# Substitutions in a minibinder against ApaG

The target is protein ApaG from Anaeromyxobacter dehalogenans.

Target sequence: MSTAVTEGIEVTVRSTFRPERSEPGRFLFSYSVRVVNQGEAPAQLVSRHWIIVDANGEREEVVGDGVVGQQPHLEPGEHFEYTSFCVLKTPHGSMRGTYRMVRDDGQAFDATIAPFPLVVPGSLN

Starting binder sequence: QSEEERKEREARELVESIKKGEPTKEKIREAMSFANKNKELMEKYLDELIDIIIEAGLLKEFL

Structure prediction before any mutation:
């Protein structure tokens, strides 16, 4: 689990190992994201940037428009939730990144996605 | 027909159409977007959507 607040945008992420869809060398995790606009101005999530690191230190980056085919526009007090998934070659690693947010006046900022672990239970011992 | 029954039928039909045809990025993205707008449907179909994406070789597209 991770949480961070950037310019009033709270991003909280929880991950879950999915053993039924995993095998040695391919470890699947789902992650659920909650984005809350705690600020006083609207903001739209327009793009994402993920940094994924596995236990071997191998890094992967993904940049894309929106999340799960959507670019949610959040009024003050509103939230958006979604679930997606990530596959690692190792039984643990991490994800982090940003969401590009745009205000109604066109100003943009990157809301932080604080690092969260992807861990097969017991793999860190 | 309740609205809930209609939404479930639409979700099932969307997932089945992907399974019957060749899965495209666009159809799978539509299914993920639809499922994510309805949290109960997402929980129901997540594992099946994951299998479809893995078999199609599209893992990175859905991070």
């Amino acid at each position: 689990m991770s949480t961070a607040v950037t310019e009033g945008i709270e991003v909280t992420v929880r991950s879950t190992f999915r053993p039924e869809r995993s095998e040695p060398g391919r470890f699947l995790f789902s992650y659920s994201v909650r984005v809350v606009n705690q600020g006083e101005a609207p903001a739209q999530l327009v793009s994402r940037h993920w940094i994924i690191v596995d236990a071997n230190g191998e890094r992967e980056e993904v940049v894309g428009d929106g999340v799960v085919g959507q670019q949610p526009h959040l009024e003050p007090g509103e939230h958006f939730e979604y679930t997606s998934f990530c596959v690692l070659k190792t039984p643990h690693g991490s994800m982090r990144g940003t969401y590009r947010m745009v205000r109604d006046d066109g100003q943009a900022f990157d809301a932080t996605i604080a690092p969260f672990p992807l861990v097969v239970p017991g793999s860190l011992n | 027909q309740s609205e809930e029954e209609r939404k479930e039928r639409e979700a099932r039909e969307l997932v089945e159409s992907i399974k019957k045809g060749e899965p495209t990025k666009e159809k799978i993205r539509e299914a993920m977007s639809f499922a994510n707008k309805n949290k109960e449907l997402m929980e129901k179909y997540l594992d099946e959507l994951i299998d479809i994406i893995i078999e199609a070789g599209l893992l990175k597209e859905f991070l």

All structures and outcomes are computed predictions, and none has been confirmed by experiment.

## Helices 2 and 3 against the target loops

The first variant carries I54->L in binder helix 3, where the isoleucine rests against target R26. Predicted binding is improved, and the variant becomes the template, the best design so far and the basis for further substitutions. L54 contacts target F85, while binder M32 gains contact with target S84. Moving the side-chain branch farther from the backbone may give a better fit to the aromatic ring.

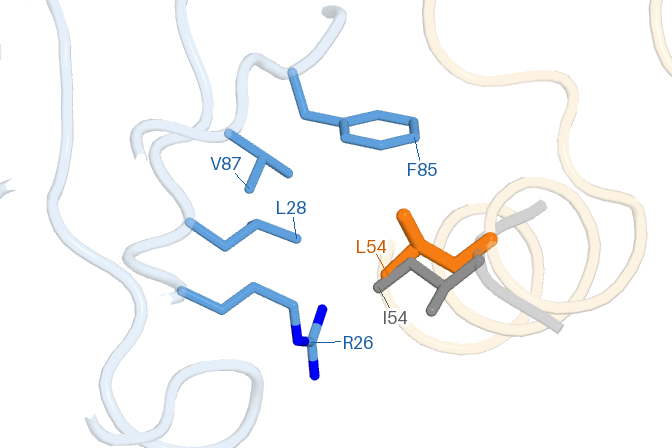
I54->L near target R26, L28, F85 and V87, with the old side chain in gray, the new one in orange and target residues in blue. In every panel, a dashed line is a polar contact in that particular model; some don't hold up in repeat predictions, and the text doesn't count them.

R29->A + D47->F removes a helix 2 arginine that lies against target G69 and a helix 3 aspartate that forms a salt bridge with target R18 and touches R21. The pair is predicted to stabilize the complex and is carried forward. A29 only grazes the target, whereas F47 lies along target R18, E20 and R21. Binder E43 takes over the salt bridge to R18, and binder M32 and S33 reach target V68 and Q70, respectively. The ring may suit the hydrocarbon stems of the charged side chains, or alanine may let helix 2 settle closer.

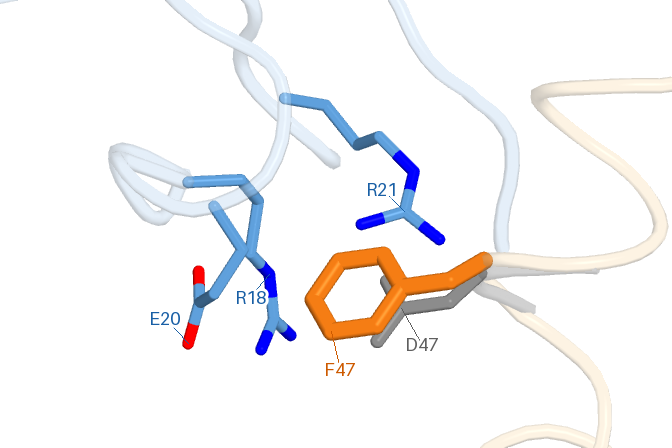
D47->F beside target R18, E20 and R21.

## Helix 3 and the C-terminus on the target strands

The next variant is L46->Q + E55->K + L63->M. Binder L46 makes marginal contact with target R18, S30 and T83, and E55 has no persistent partner. The terminal L63 sits against target I52, V62 and C86 and has a backbone hydrogen bond to target R48. Predicted binding is unchanged, so the template stays. M63 reproduces the leucine's contacts and Q46 reaches target F85, but losses elsewhere, including the salt bridge from binder E43, may offset any gain.

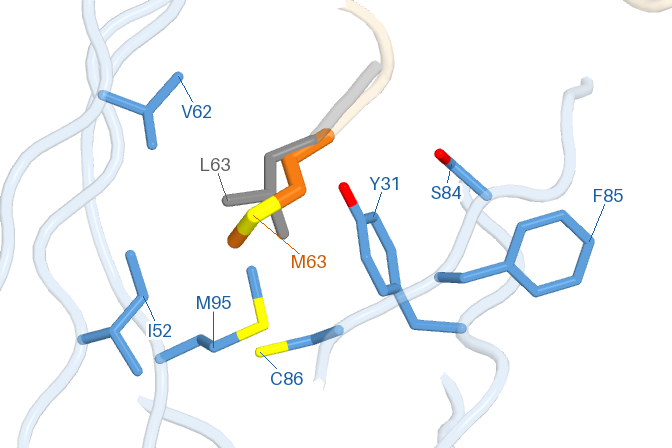
L63->M among target Y31, I52, V62, C86 and M95.

L63->M is then made alone, at the same patch of target I52, V62 and C86. It is neutral for predicted binding and is not retained. Methionine keeps the same partners, suggesting that the patch accepts either hydrophobic side chain.

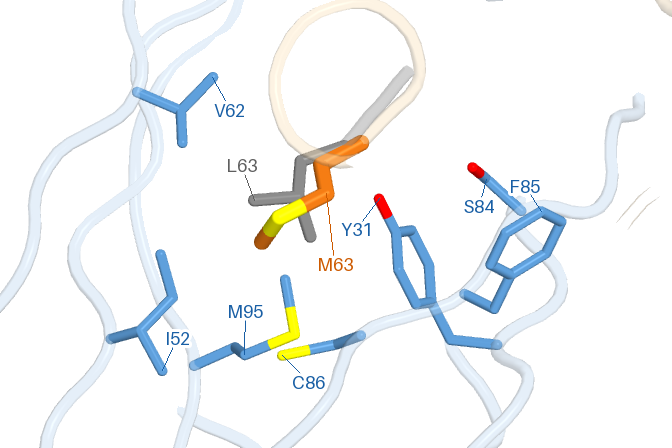
L63->M as a single substitution, near target I52, V62 and C86.

L46->Q + I53->L + L63->M revisits two of these substitutions and adds one at binder I53, which touches target F85. This combination improves predicted binding, and all three enter the template. L53 stays on F85, joined by binder Q46 and M32, and M63 keeps the terminal contacts. Since L46->Q + L63->M brings no gain alongside E55->K, a better fit of L53 on F85 is a plausible cause, although I53->L is not tested alone.

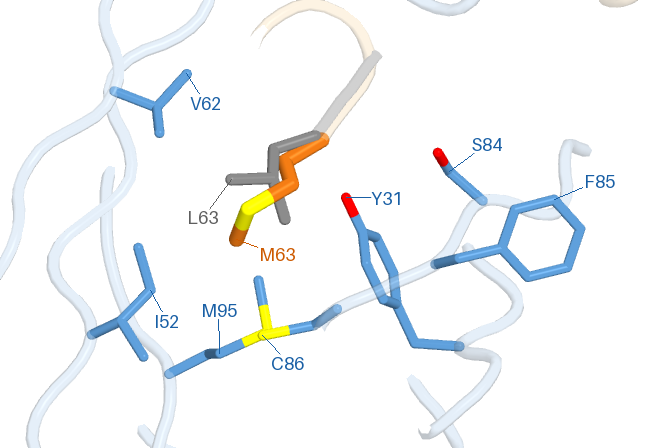
L63->M with target I52, V62, F85 and C86.

E61->D + M63->E alters two binder residues with backbone hydrogen bonds to target R48; M63 also covers target I52, V62 and C86. The variant is predicted to destabilize the complex and is dropped. Both backbone bonds survive, but E63 leaves I52 and V62 and lies near the like charge of target E60, which loses its salt bridge to binder K60. A carboxylate probably suits this hydrophobic, acid-flanked patch poorly, though D61 may contribute.

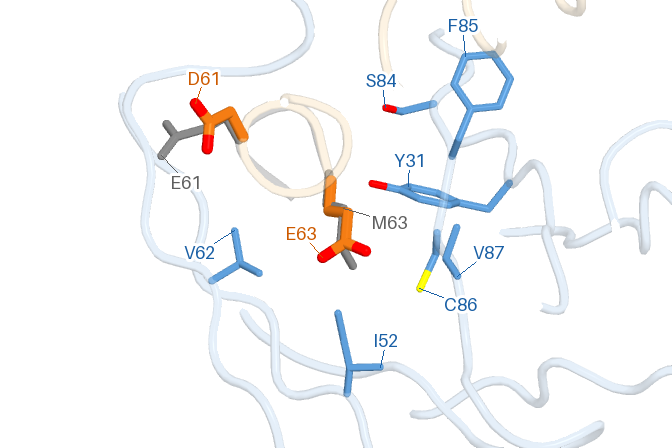
M63->E and E61->D near target I52, V62, C86 and V87.

In A56->S + L59->I, binder A56 has no lasting target contact, while L59 in helix 4 lies on target F85, C86 and V87. Predicted binding is slightly improved, and both are kept. S56 remains without a partner and I59 only brushes target L28, F85 and V87, so the contacts do not explain the gain.

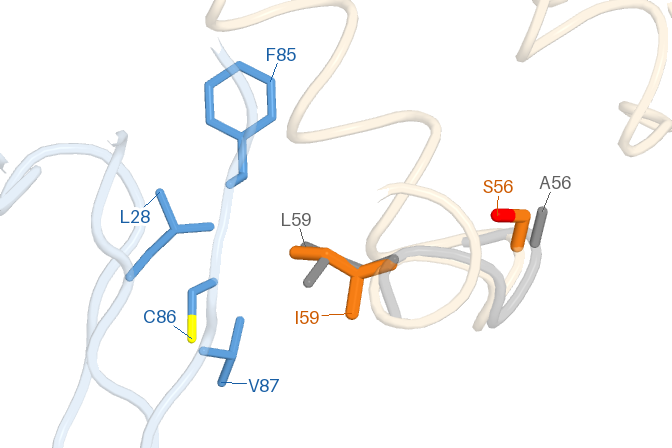
L59->I and A56->S with target L28, F85, C86 and V87.

## The loop contacts and the surrounding scaffold

V15->I + F47->G + L49->F removes the ring lying along target R18, E20 and R21. Binder V15 is off the interface, and L49 is at the edge of contact with target F85. Predicted binding is essentially unchanged, and the template stands. G47 makes a backbone hydrogen bond to target R21, F49 settles on F85, and I15 has no partner. The new contacts may compensate for the missing ring, or the ring may contribute little.

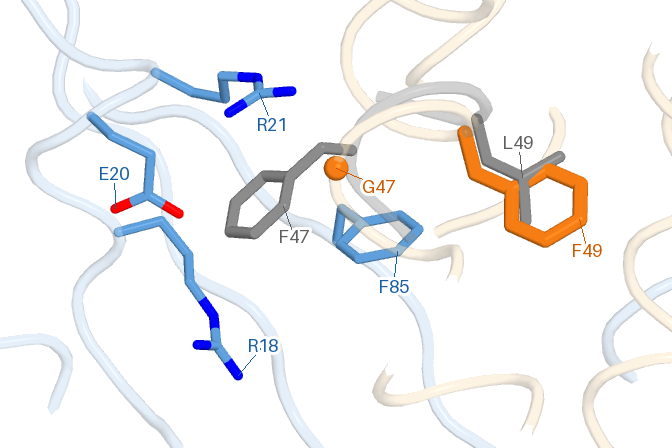
F47->G and L49->F with target R18, E20, R21 and F85.

K37->S + N38->S + L58->M changes three binder residues that do not consistently touch the target. The set is predicted to stabilize the complex slightly and joins the template. The new side chains do not engage the target either, but binder I59 now rests on target V87, so the effect may be indirect.

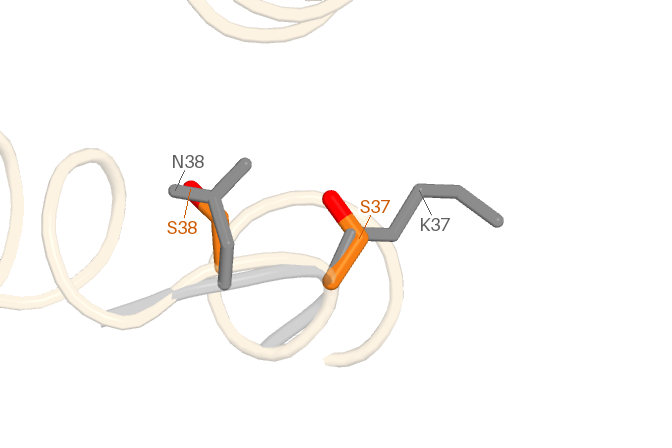
K37->S and N38->S, with no target residue close enough to draw.

S33->Q + F47->K replaces the serine hydrogen-bonded to target Q70 and the phenylalanine on target R18, E20 and R21. Predicted binding is reduced, and neither is kept. Q33 still touches Q70 but bonds to the backbone of target G69, while K47 retains only E20. A lysine beside two target arginines is plausibly unfavorable, although its effect cannot be separated from that of Q33.

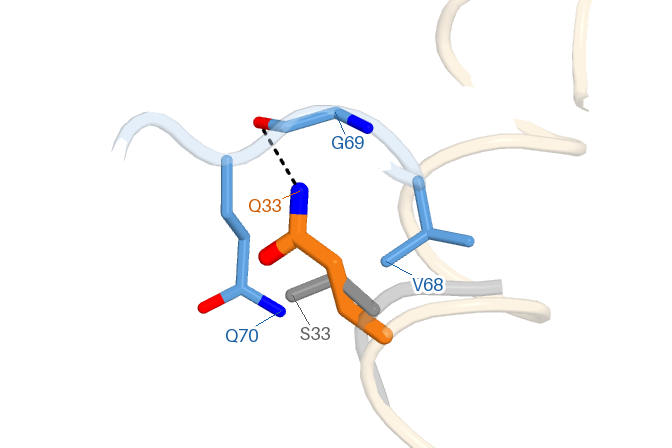
S33->Q beside target V68, G69 and Q70.

A11->L enlarges a helix 1 residue that has no regular contact with the target. Predicted binding is improved, making this the new template. L11 also stays off the interface, but binder M63 gains contact with target M95. The leucine may firm up the helical bundle, an explanation the interface contacts cannot establish.

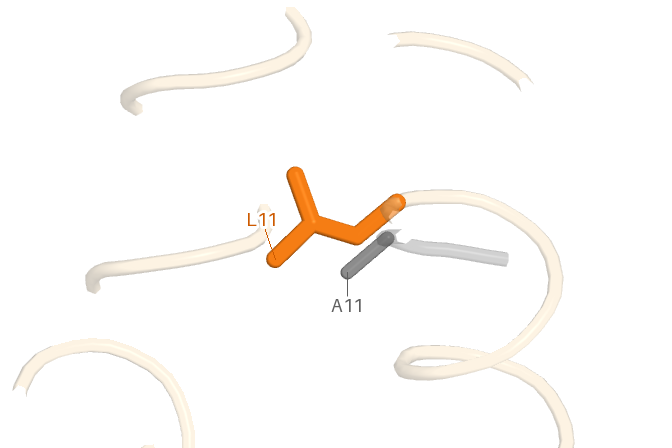
A11->L, with no target residue near enough to show.

S33->L + L54->H exchanges the hydrogen-bonding partner of target Q70 and a leucine that, in this template, lies against target R26 and L28. Predicted binding is probably reduced, so the template is retained. L33 touches Q70 without the hydrogen bond, and H54 bonds to R26 but leaves L28. Binder M32 and I59 also lose target V68 and F85, respectively, so poorer hydrophobic packing may be responsible.

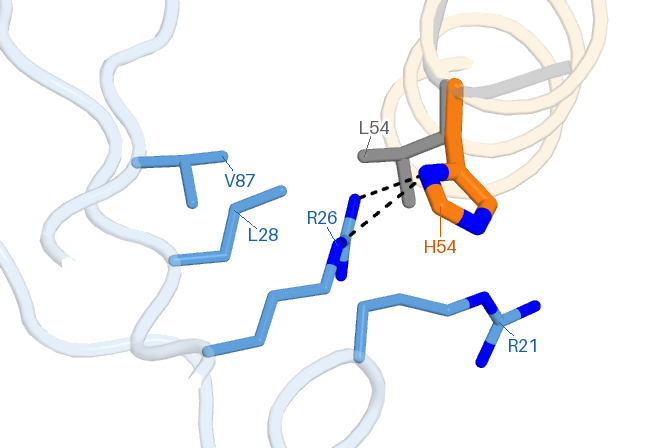
L54->H among target R21, R26, L28 and V87.

## Around target V68, S84 and R18

In A29->Q + M32->R + F62->W, binder A29 skims target V68 and G69, M32 covers target V68, S84 and F85, and F62 has a backbone hydrogen bond to S84. The variant is predicted to destabilize the complex greatly and is discarded. Q29 finds no stable partner, while W62 adds contacts with S84 and F85. R32 keeps only V68 and comes close to target R48, and binder S33 and Q46 lose target Q70 and F85, respectively. Repulsion between the arginines is a likely cause, though the added bulk at binder positions 29 and 62 may also matter.

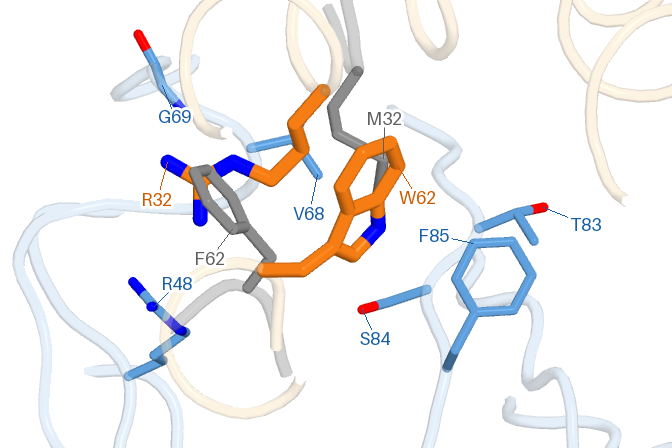
M32->R and F62->W near target R48, V68, S84 and F85.

E4->Y + Q46->E changes a helix 1 residue outside the interface and the glutamine that bonds to target R18 and touches F85. Predicted binding is unchanged, as is the template. Y4 makes no steady contact; E46 keeps F85, forms a salt bridge with R18 and bonds to target S30. The cost of desolvating the charge, or lost contacts with target V62 and M95, may cancel these gains.

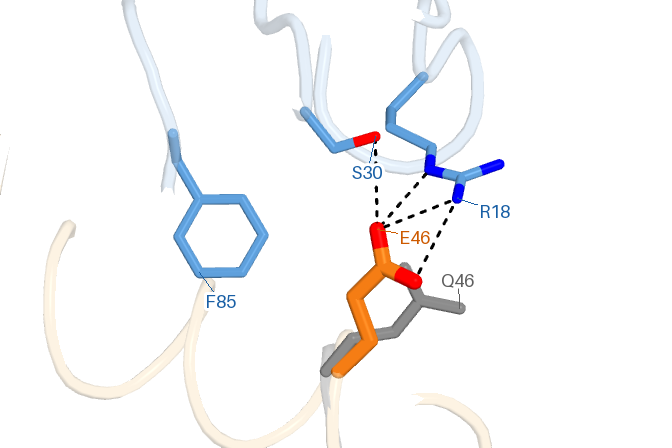
Q46->E with target R18, S30 and F85.

K7->L + F47->L replaces another noncontacting helix 1 residue and the ring on target R18, E20 and R21. There is no clear change in predicted binding, and the pair is not adopted. L7 stays clear of the target, and L47 keeps E20 and R21, suggesting that an aromatic side chain is not required here.

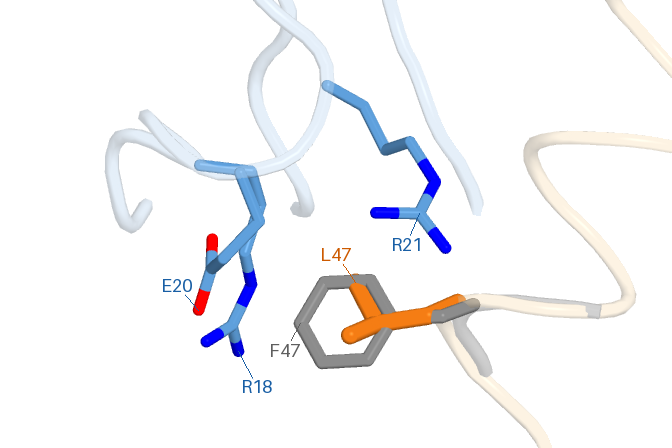
F47->L beside target R18, E20 and R21.

M32->Q + K39->H alters the methionine on target V68, S84 and F85 and the lysine that forms a salt bridge with target E81. Predicted binding stays about level, and the template is kept. Q32 touches only V68, and H39 hydrogen-bonds to E81. Binder S33 and Q46 lose the same contacts as in the R32 variant, so those losses alone are unlikely to explain that variant's large drop.

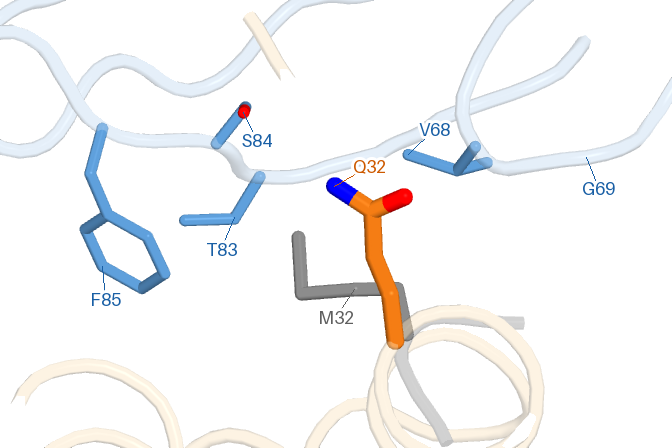
M32->Q near target V68, G69, T83, S84 and F85.

## The interface as a whole

The best design is the template established by A11->L. It also carries R29->A + K37->S + N38->S + L46->Q + D47->F + I53->L + I54->L + A56->S + L58->M + L59->I + L63->M. Predicted binding is greatly improved over the start, and the interface is modelled with confidence.

Final binder sequence: QSEEERKERELRELVESIKKGEPTKEKIAEAMSFANSSKELMEKYQFELIDILLESGMIKEFM

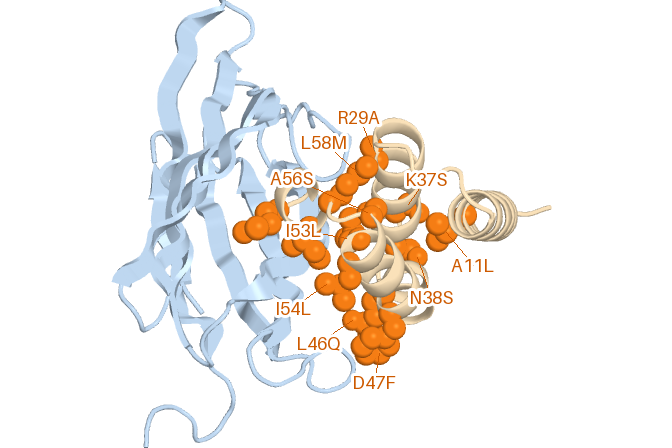
The final complex, with the target in pale blue, the binder in pale orange and side chains that differ from the start as orange spheres.

The predictions favor a largely hydrophobic face centered on target F85, formed by binder M32, Q46, I50, L53 and I59. Leucine is preferred to isoleucine at binder position 54, beside target R26 and L28, and to alanine at position 11, away from the interface. At position 63, leucine or methionine suits the patch of target I52, V62 and C86, while binder residues 61 to 63 make backbone hydrogen bonds to target R48 and S84.

Around this center, binder K39, D51 and K60 pair with target E81, R21 and E60, respectively, and binder N36 bonds to the backbone of target T83, though none of these contacts is tested in isolation. In the combinations tried, the binder tolerates glutamine at 32, histidine at 39, glutamate at 46, and leucine or glycine at 47. The predictions disfavor variants that put a like charge beside the target in place of a hydrophobic contact, although each includes other substitutions. The binder residues to avoid on this evidence are arginine at 32 near target R48, glutamate at 63 near target E60, and lysine at 47 by target R18 and R21.